# Nanobody substitutions against DnaA

The target is the chromosomal replication initiator protein DnaA from Rhizobium sp. YS-1r.

Target sequence: MHASDHRAELAEHCAYQAVQTVFGWLSIEQMRKPLRKHKDAQLARQIAIRIMAEELAVDQRQVSRMQKRQRTNIHFALQTVNERLEDSVFRAAYERMAADARTAYARAMREAA

Starting nanobody, numbered sequentially along the chain: QVQLQESGGGLVQAGGSLRLSCAASGNVSLMFLMGWYRQAPGKERELVASIFLSVIINYADSVKGRFTISRDNAKNTVYLQMNSLKPEDTAVYYCAANGNLEGASRRFSEEGYDYWGQGTQVTVSS

This is the structural model for those sequences.
């Protein structure tokens, strides 16, 4: 496993853990593989994708491989979250999750070093 | 601290409409979950509708298609539009909010809401 793959797996872990602090009724598996009818899990996944790509600097093609989704699905998730960030309530929740993810990721990277 | 004030209740004939409002004051930017509950005499309080992150909306089966929850962030106000009202909708309606995300795991129970309004009476005559 290449060092970049290991970093990306760590970033994914930190992103989903951070999202779970707000979506506390969802398991990590539910967020990674949301059922079509579960709009809350679908939103949680989209947020985690944006955190990985925009907050933890994981390349979008690598996100696509890790999520086992086409790049068009990744672009859709990013666009959807970007539009929702115009809402002040959504933005406040997102910013908390992003900060938690960045803090956890920085700690984990230091400990791995 | 968040304070919630309901308004818009009253007496209406069956088939009529009412719009309830819930004005929030205080640290409203942290109210990620808001909802409406109702309690009829002699019954337990039940969830009517909830809105999470301005995106995820849930309704009780008994009100689906008739009631609509919405939120106006600029006014810090949540609404419940009640159409096609029935005598069975007669109850005191309460606005509730979760200002603590640790409680979000209980959003389908009364214990998941930290703040409650005083309630507004809705009476639907036959």
């Amino acid at each position: 496993m290449h060092a970049s793959d290991h970093r990306a797996e760590l970033a994914e872990h930190c992103a989903y853990q951070a999202v779970q602090t707000v979506f506390g009724w969802l398991s990590i598996e539910q967020m990674r593989k949301p059922l079509r009818k579960h709009k809350d899990a679908q939103l949680a996944r989209q947020i985690a994708i944006r955190i990985m790509a925009e907050e933890l600097a994981v390349d979008q093609r690598q996100v696509s491989r890790m999520q086992k989704r086409q790049r068009t699905n990744i672009h859709f998730a990013l666009q959807t979250v970007n539009e929702r960030l115009e809402d002040s309530v959504f933005r406040a929740a997102y910013e908390r999750m992003a900060a938690d993810a960045r803090t956890a990721y920085a700690r984990a990277m230091r400990e791995a070093a | 601290q968040v304070q919630l004030q309901e308004s818009g209740g009253g007496l209406v004939q069956a088939g009529g409409s009412l719009r309830l409002s819930c004005a929030a004051s205080g640290n409203v930017s942290l109210m990620f979950l808001m909802g409406w509950y109702r309690q009829a005499p002699g019954k337990e309080r039940e969830l009517v509708a909830s809105i999470f992150l301005s995106v995820i909306i849930n309704y009780a089966d008994s009100v689906k298609g008739r009631f609509t929850i919405s939120r106006d962030n600029a006014k810090n106000t949540v609404y419940l539009q009640m159409n096609s009202l029935k005598p069975e909708d007669t109850a005191v309606y309460y606005c509730a909010a979760n200002g603590n995300l640790e409680g979000a795991s209980r959003r389908f129970s009364e214990e998941g809401y930290d703040y409650w309004g005083q309630g507004t009476q809705v009476t639907v005559s036959s």

All structures and binding effects described here are predicted by computation, and none has been measured.

## The three CDRs and their target contacts

The first design combines F32L in CDR1 with L101Y in CDR3. Placed in the starting nanobody, which is the initial incumbent, the pair shifts predicted binding unfavorably. The binder's F32 rests against target A92 and A93, while L101 only grazes target T21, V22 and R96. After the change the nanobody docks differently, with L32 against target L43 and Y101 against K39 and L43. Because the whole pose changes, neither substitution can be judged as a local swap.

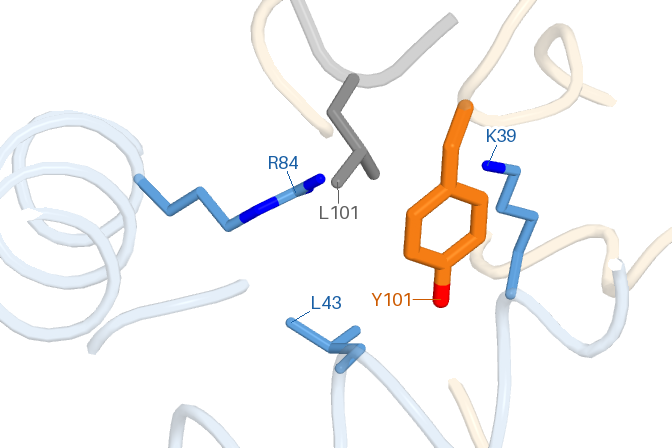
L101Y near target K39, L43 and R84, with the old binder laid onto the new pose, the old side chain in gray, the new one in orange and target residues in blue. Dashes in these pictures mark polar contacts in a single prediction; the text follows the consensus of the predictions, so the two can differ.

The predicted affinity of the S29V and F52I variant comes out behind the incumbent's. The binder's S29 makes only a glancing contact with target A92, and V29 finds no steady partner. In CDR2, F52 spreads its ring across target V22, F23 and W25, whereas I52 keeps only W25. The neighboring I56 trades target K39 for F23. A shorter, branched side chain at 52 probably covers this hydrophobic patch less well, although the paired change leaves the cause open.

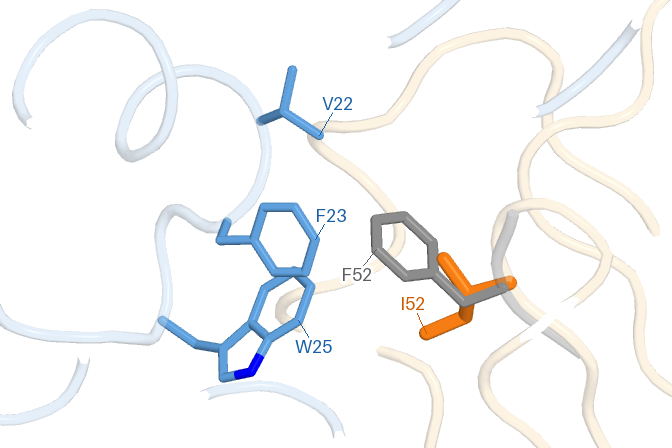
F52I beside target V22, F23 and W25.

For S54F with I56T, both in CDR2, the calculation gives weaker binding. The binder's S54 donates a hydrogen bond to target D87, and F54 can only lean against that acidic residue. I56 lies along target K39, D40 and L43, but T56 contacts W25 instead. The salt bridge from binder R107 to target D40 also disappears, as do contacts from binder L53 and V55. Small gains elsewhere apparently fail to compensate, and the starting nanobody remains the incumbent.

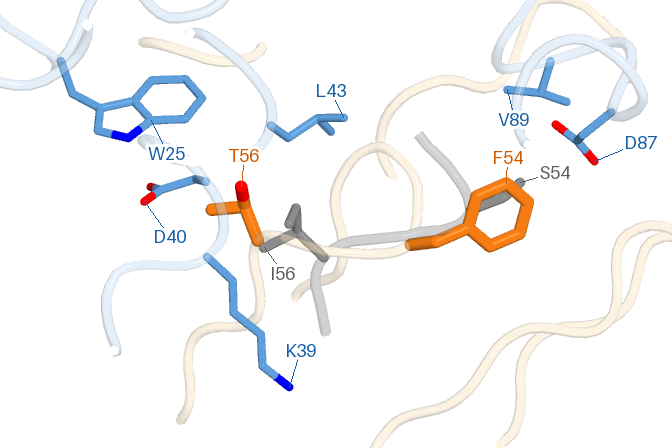
I56T and S54F with target W25, K39, D40, L43, D87 and V89.

F32Y with L101P is likely beneficial for binding, and this design becomes the incumbent. Y32 keeps the ring contact with target A92 and A93 while adding a hydroxyl. P101 sits against target V22 and R96, which leucine scarcely reached, and binder E102 gains a salt bridge to R96. In CDR2, I56 again trades target K39 for F23, and F52 lets go of F23. Proline restricts the backbone and may hold CDR3 in a useful shape, but the gain belongs to the pair.

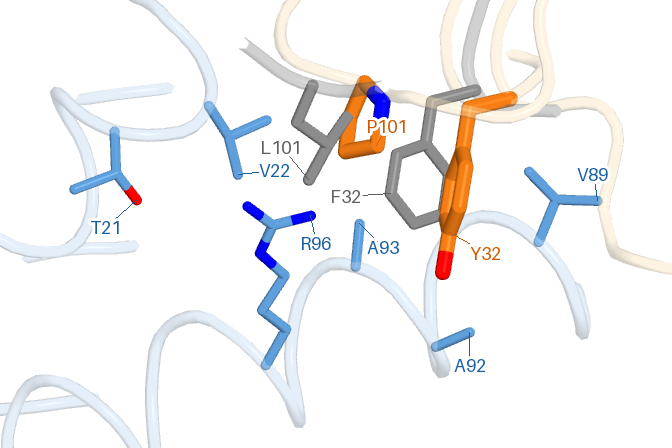
F32Y and L101P with target T21, V22, V89, A92, A93 and R96.

## The target loop at G24 and W25, and its surroundings

S105R, when placed in the incumbent, leaves predicted binding about where it was. The binder's serine only brushes target G24 and W25. Arginine lies against G24 and hydrogen-bonds to its backbone, which is easy to approach because glycine has no side chain. However, the salt bridge from binder E102 to target R96 is lost, which may cancel the benefit. The substitution is not kept from this design.

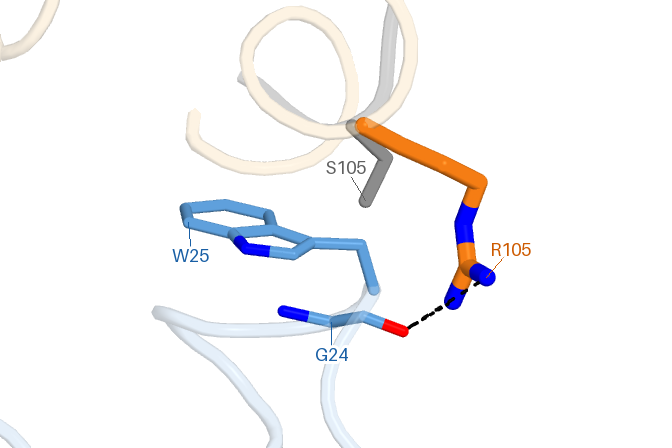
S105R beside target G24 and W25.

With F52I alone, the modelled affinity falls far behind the incumbent's. The binder's F52 contacts target V22 and W25, while I52 contacts W25 and D40 in a shifted pose. Some new contacts form, but binder Y32 leaves target A92, L53 leaves A93, and S54 loses its hydrogen bond to D87. This design isolates the cost of isoleucine at 52 and suggests that the phenylalanine ring helps position the rest of the interface.

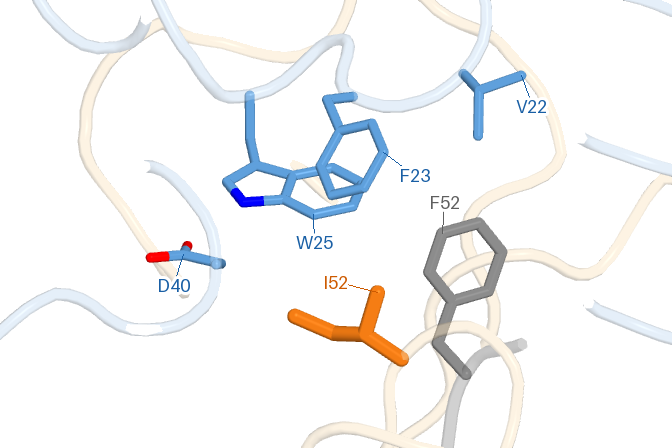
F52I with target V22, F23, W25 and D40.

Computed binding for E102K with R107Y is essentially unaltered. Binder K102 gives up the glutamate's salt bridge and only skims target T21 and R96, as might be expected of a positive charge near arginine. Y107 preserves R107's contact with target W25 and also reaches D40. Either the effects offset each other or both are small, so the incumbent stays.

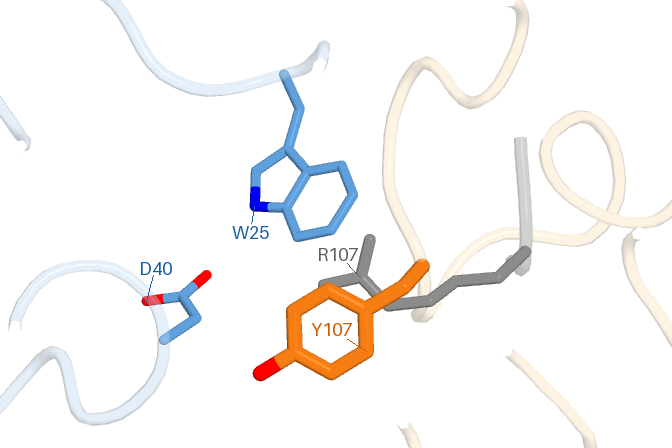
R107Y beside target W25 and D40.

F52M with S54H is expected to be detrimental to binding. Binder M52 contacts target F23 and W25 but gives up V22. H54 keeps a hydrogen bond to target D87 and presses against D87 and V89. Framework R71 gains a salt bridge to D87 as framework N73 loses its hydrogen bond there, and binder Y32 and L53 slip off target A92 and A93. Keeping a hydrogen-bond donor at 54 is not enough in this pair, perhaps because histidine is bulky or because methionine lacks the ring at 52.

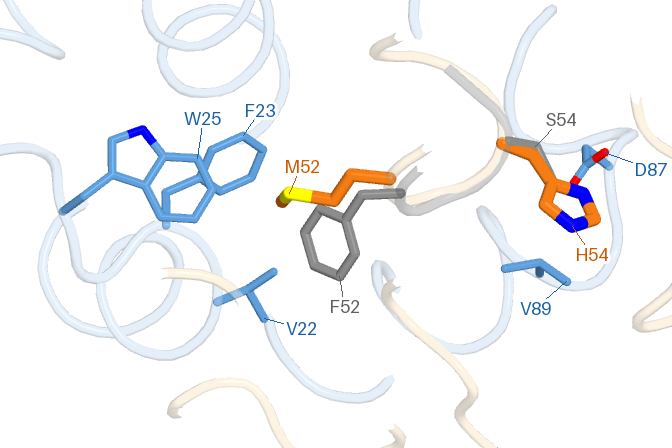
F52M and S54H with target V22, F23, W25, D87 and V89.

Introducing L30V and S105R into the incumbent shifts predicted binding favorably, and both are carried forward. In CDR1, L30 hardly reaches target A92, whereas the compact V30 nestles against V89 and A92. R105 again contacts target G24 and hydrogen-bonds to its backbone, while binder I56 loses D40. Since S105R alone was neutral, valine's fit against the helix is the likelier source of the gain, though it may depend on having the arginine present.

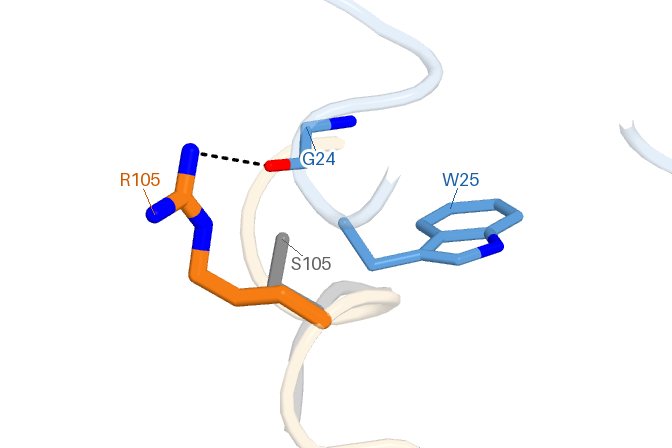
S105R with target G24 and W25.

## CDR2 and CDR3 across the hydrophobic surface

The computed affinity of the E102Y variant comes out about even with the incumbent's. In this background, binder E102 has only a faint contact with target T21 and R96. Tyrosine lies against target T21, V22 and R96 and hydrogen-bonds to target D100, and further hydrogen bonds appear nearby. Yet binder V30 loses target A92, A104 loses W25, and R105 loses its bond to the G24 backbone. A residue can look much better connected without improving the whole interface, and E102 stays.

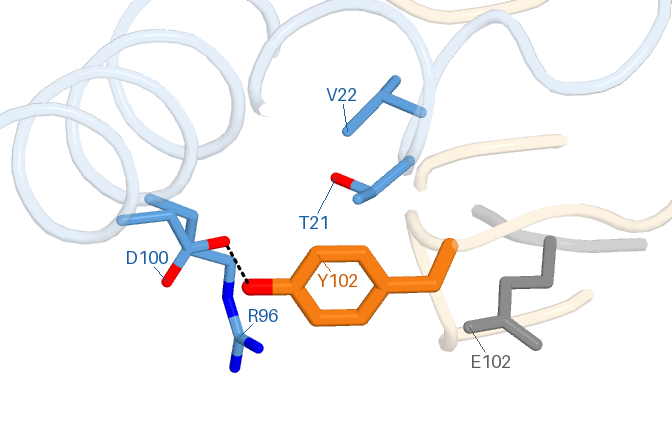
E102Y with target T21, V22, R96 and D100.

For L53I, the prediction is tighter binding, and this design becomes the incumbent. Binder L53 contacts target F23 and A93, and I53 keeps both while adding F90. Binder I56 also regains target D40, and framework N73 forms a hydrogen bond to S88. Leucine and isoleucine have the same size and similar hydrophobicity, so shape is the probable explanation: branching closer to the backbone seems to suit the space among these target residues.

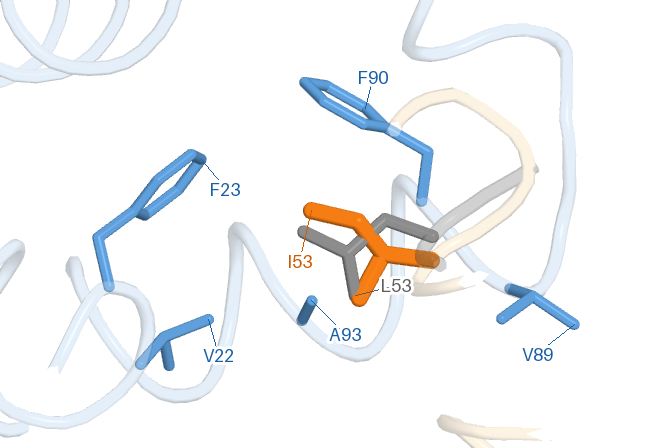
L53I with target V22, F23, V89, F90 and A93.

R105I with R107T is likely to be strongly detrimental to binding. Binder I105 makes a backbone-to-backbone hydrogen bond with target G24 and contacts W25, but T107 has no steady contact where arginine lay against W25. Despite some gains elsewhere, binder I53 loses target A93, I56 loses F23, and P101 loses V22. The earlier tolerance of tyrosine at 107 suggests that a long or flat side chain is needed to reach the tryptophan, although I105 may share responsibility.

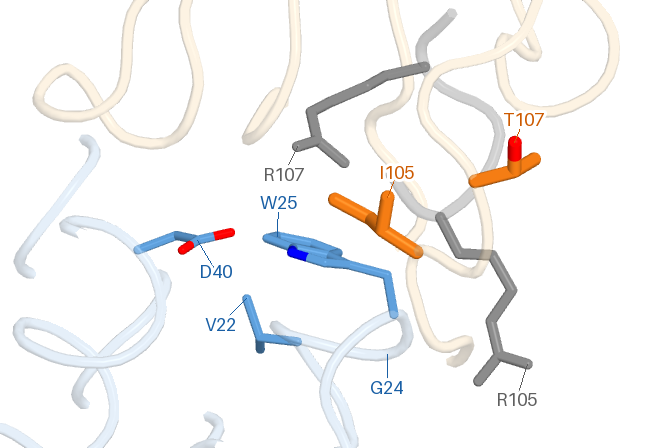
R105I and R107T with target V22, G24, W25 and D40.

V55L, placed in the incumbent, shifts modelled binding sharply in the unfavorable direction. Valine and leucine at this CDR2 position touch the same target residues, L43, R84 and F90. Elsewhere, binder N73 loses its hydrogen bond to target S88 and A104 loses W25. These changes do not readily explain so large a drop. One possibility is that valine already fills the space and the longer leucine nudges the nanobody outward.

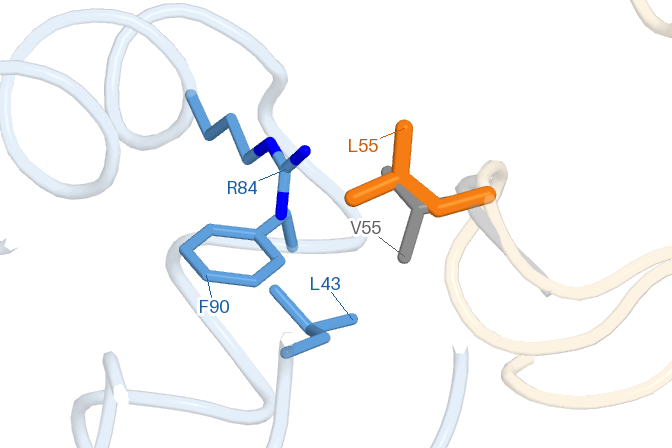
V55L among target L43, R84 and F90.

## The target surface from D87 to R96

The predicted affinity of the Y32S variant comes out far behind the incumbent's. Binder Y32 covers target A92 and A93, while serine retains only a slight touch on V89. The hydrogen bond from binder N73 to target S88 also goes. Alanines leave a low, nonpolar patch on a helix that a ring can lie across, and serine, although it keeps a hydroxyl, is probably too small to do so.

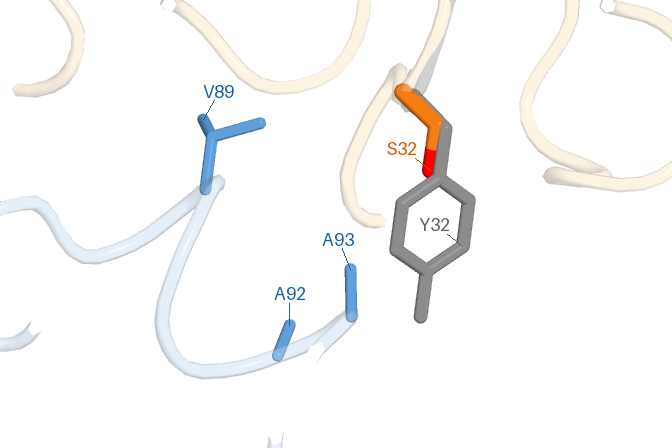
Y32S beside target V89, A92 and A93.

Y32W gives weaker computed binding. The binder's tryptophan keeps target A93 and reaches V22 and R96, but leaves A92. At the same time, binder V30 loses A92 and P101 loses V22. The larger ring system seems to take space from its own neighbors, so extra aromatic surface brings no net benefit and Y32 stays.

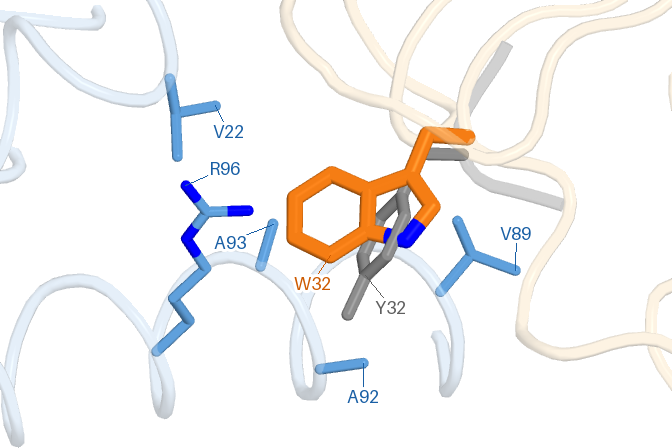
Y32W with target V22, V89, A92, A93 and R96.

S54M is predicted to be detrimental relative to the incumbent. Binder M54 touches target D87 but cannot replace serine's hydrogen bond. N73 also loses its bond to target S88, and a renewed salt bridge from binder E102 to target R96 does not make up the difference. Taken with the phenylalanine and histidine designs, this suggests that position 54 needs to be small as well as able to donate a hydrogen bond.

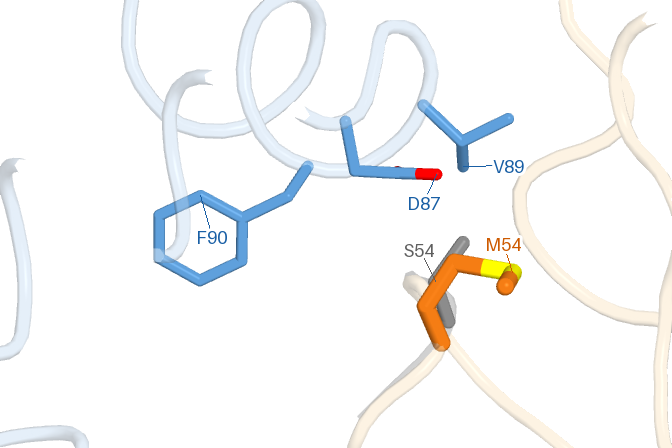
S54M beside target D87, V89 and F90.

Placing I53T and N100D in the incumbent makes predicted binding much less favorable. The nanobody adopts a different pose, in which T53 contacts target V89 and F90 instead of isoleucine's F23, F90 and A93. Binder position 100 only grazes target R96 as either asparagine or aspartate, so the added charge yields no salt bridge. Threonine keeps the branching of isoleucine but is smaller and polar, which plausibly suits this hydrophobic site poorly. The two substitutions are not tested apart.

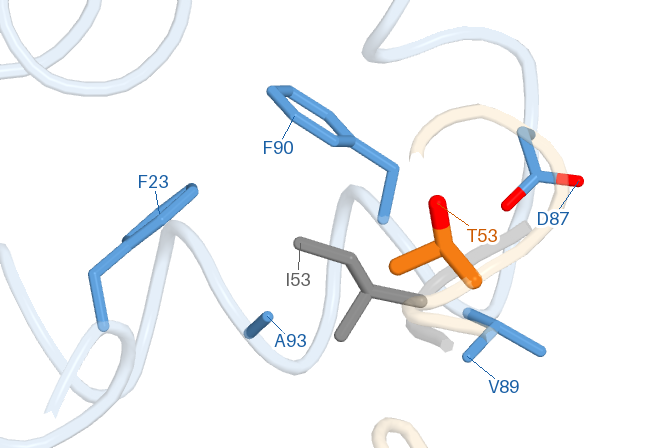
I53T with target F23, D87, V89, F90 and A93.

Set against the incumbent, the S54Y and A104V variant comes out far behind in modelled affinity. In the incumbent, S54 hydrogen-bonds to target D87 and A104 rests against W25. The variant cannot be placed on the target with confidence, so its contacts cannot be interpreted. Both substitutions enlarge a small interface residue, and crowding would fit the other results at 54, but this remains a guess.

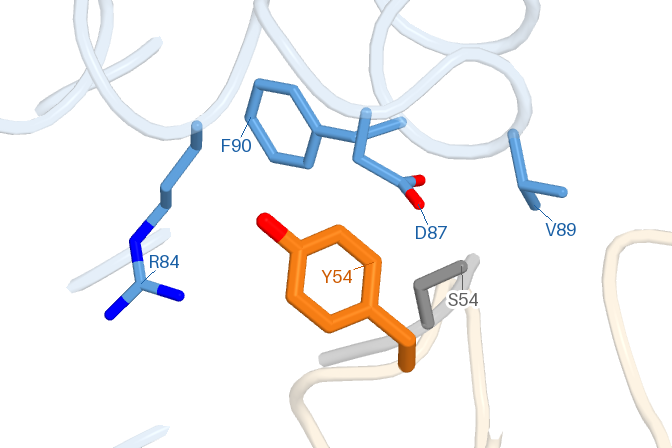
S54Y with target R84, D87, V89 and F90.

For Y32H, the calculation gives much weaker binding. The binder's histidine holds on to target A93 but loses A92. Its ring is smaller and more polar than tyrosine's and probably covers the alanine patch poorly. With serine and tryptophan also falling short, position 32 appears to prefer a six-membered ring.

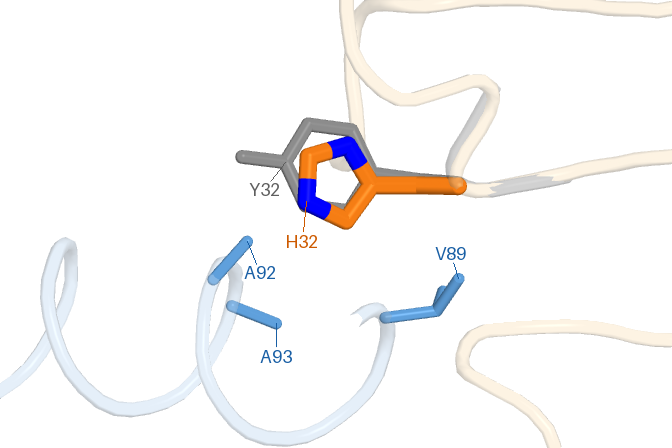
Y32H beside target V89, A92 and A93.

## The assembled interface

The best design overall is the incumbent established by L53I. It carries L30V, F32Y, L53I, L101P and S105R, is predicted to bind far better than the starting nanobody, and has a confidently modelled interface.

Final sequence: QVQLQESGGGLVQAGGSLRLSCAASGNVSVMYLMGWYRQAPGKERELVASIFISVIINYADSVKGRFTISRDNAKNTVYLQMNSLKPEDTAVYYCAANGNPEGARRRFSEEGYDYWGQGTQVTVSS

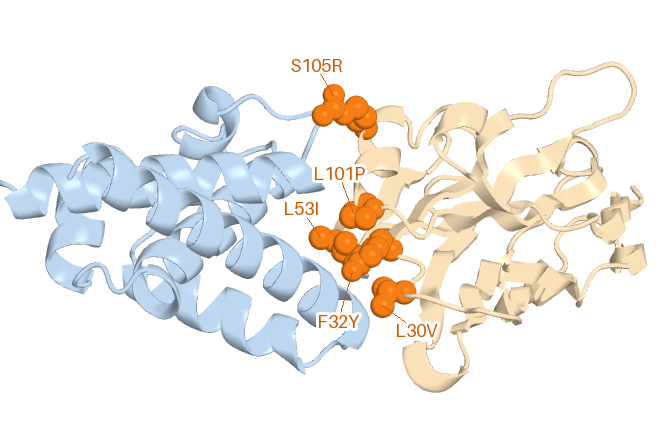
The whole final complex, with the target in pale blue, the binder in pale orange and the side chains that differ from the start as orange spheres.

## What this target wants from a binder

The predictions favor closely fitted hydrophobic side chains in CDR2. Binder F52 supplies a ring against target V22 and W25, I53 fits among F23, F90 and A93, and V55 sits against L43, R84 and F90, with I56 covering F23 and D40. Shape matters here, since isoleucine is preferred to leucine at 53 and valine is strongly preferred to it at 55. Target D87 is best met by the small hydrogen-bond donor S54, supported by framework N73, which bonds to D87 and S88.

In CDR1, the models favor a compact V30 against target V89 and A92, and a tyrosine-sized ring at 32 over A92 and A93. In CDR3, they favor P101 against target V22 and R96, though it is tested only together with Y32, and a large side chain at 107 against W25. Binder positions 102 and 105 appear more permissive, and added contacts there bring no clear gain on their own.

The predictions argue against removing the ring at binder position 52, enlarging 54 or 55, using a smaller or bulkier residue at 32 and, less certainly, making 53 polar or shortening 107. Above all, they favor substitutions that improve the local fit while leaving the nanobody's pose intact.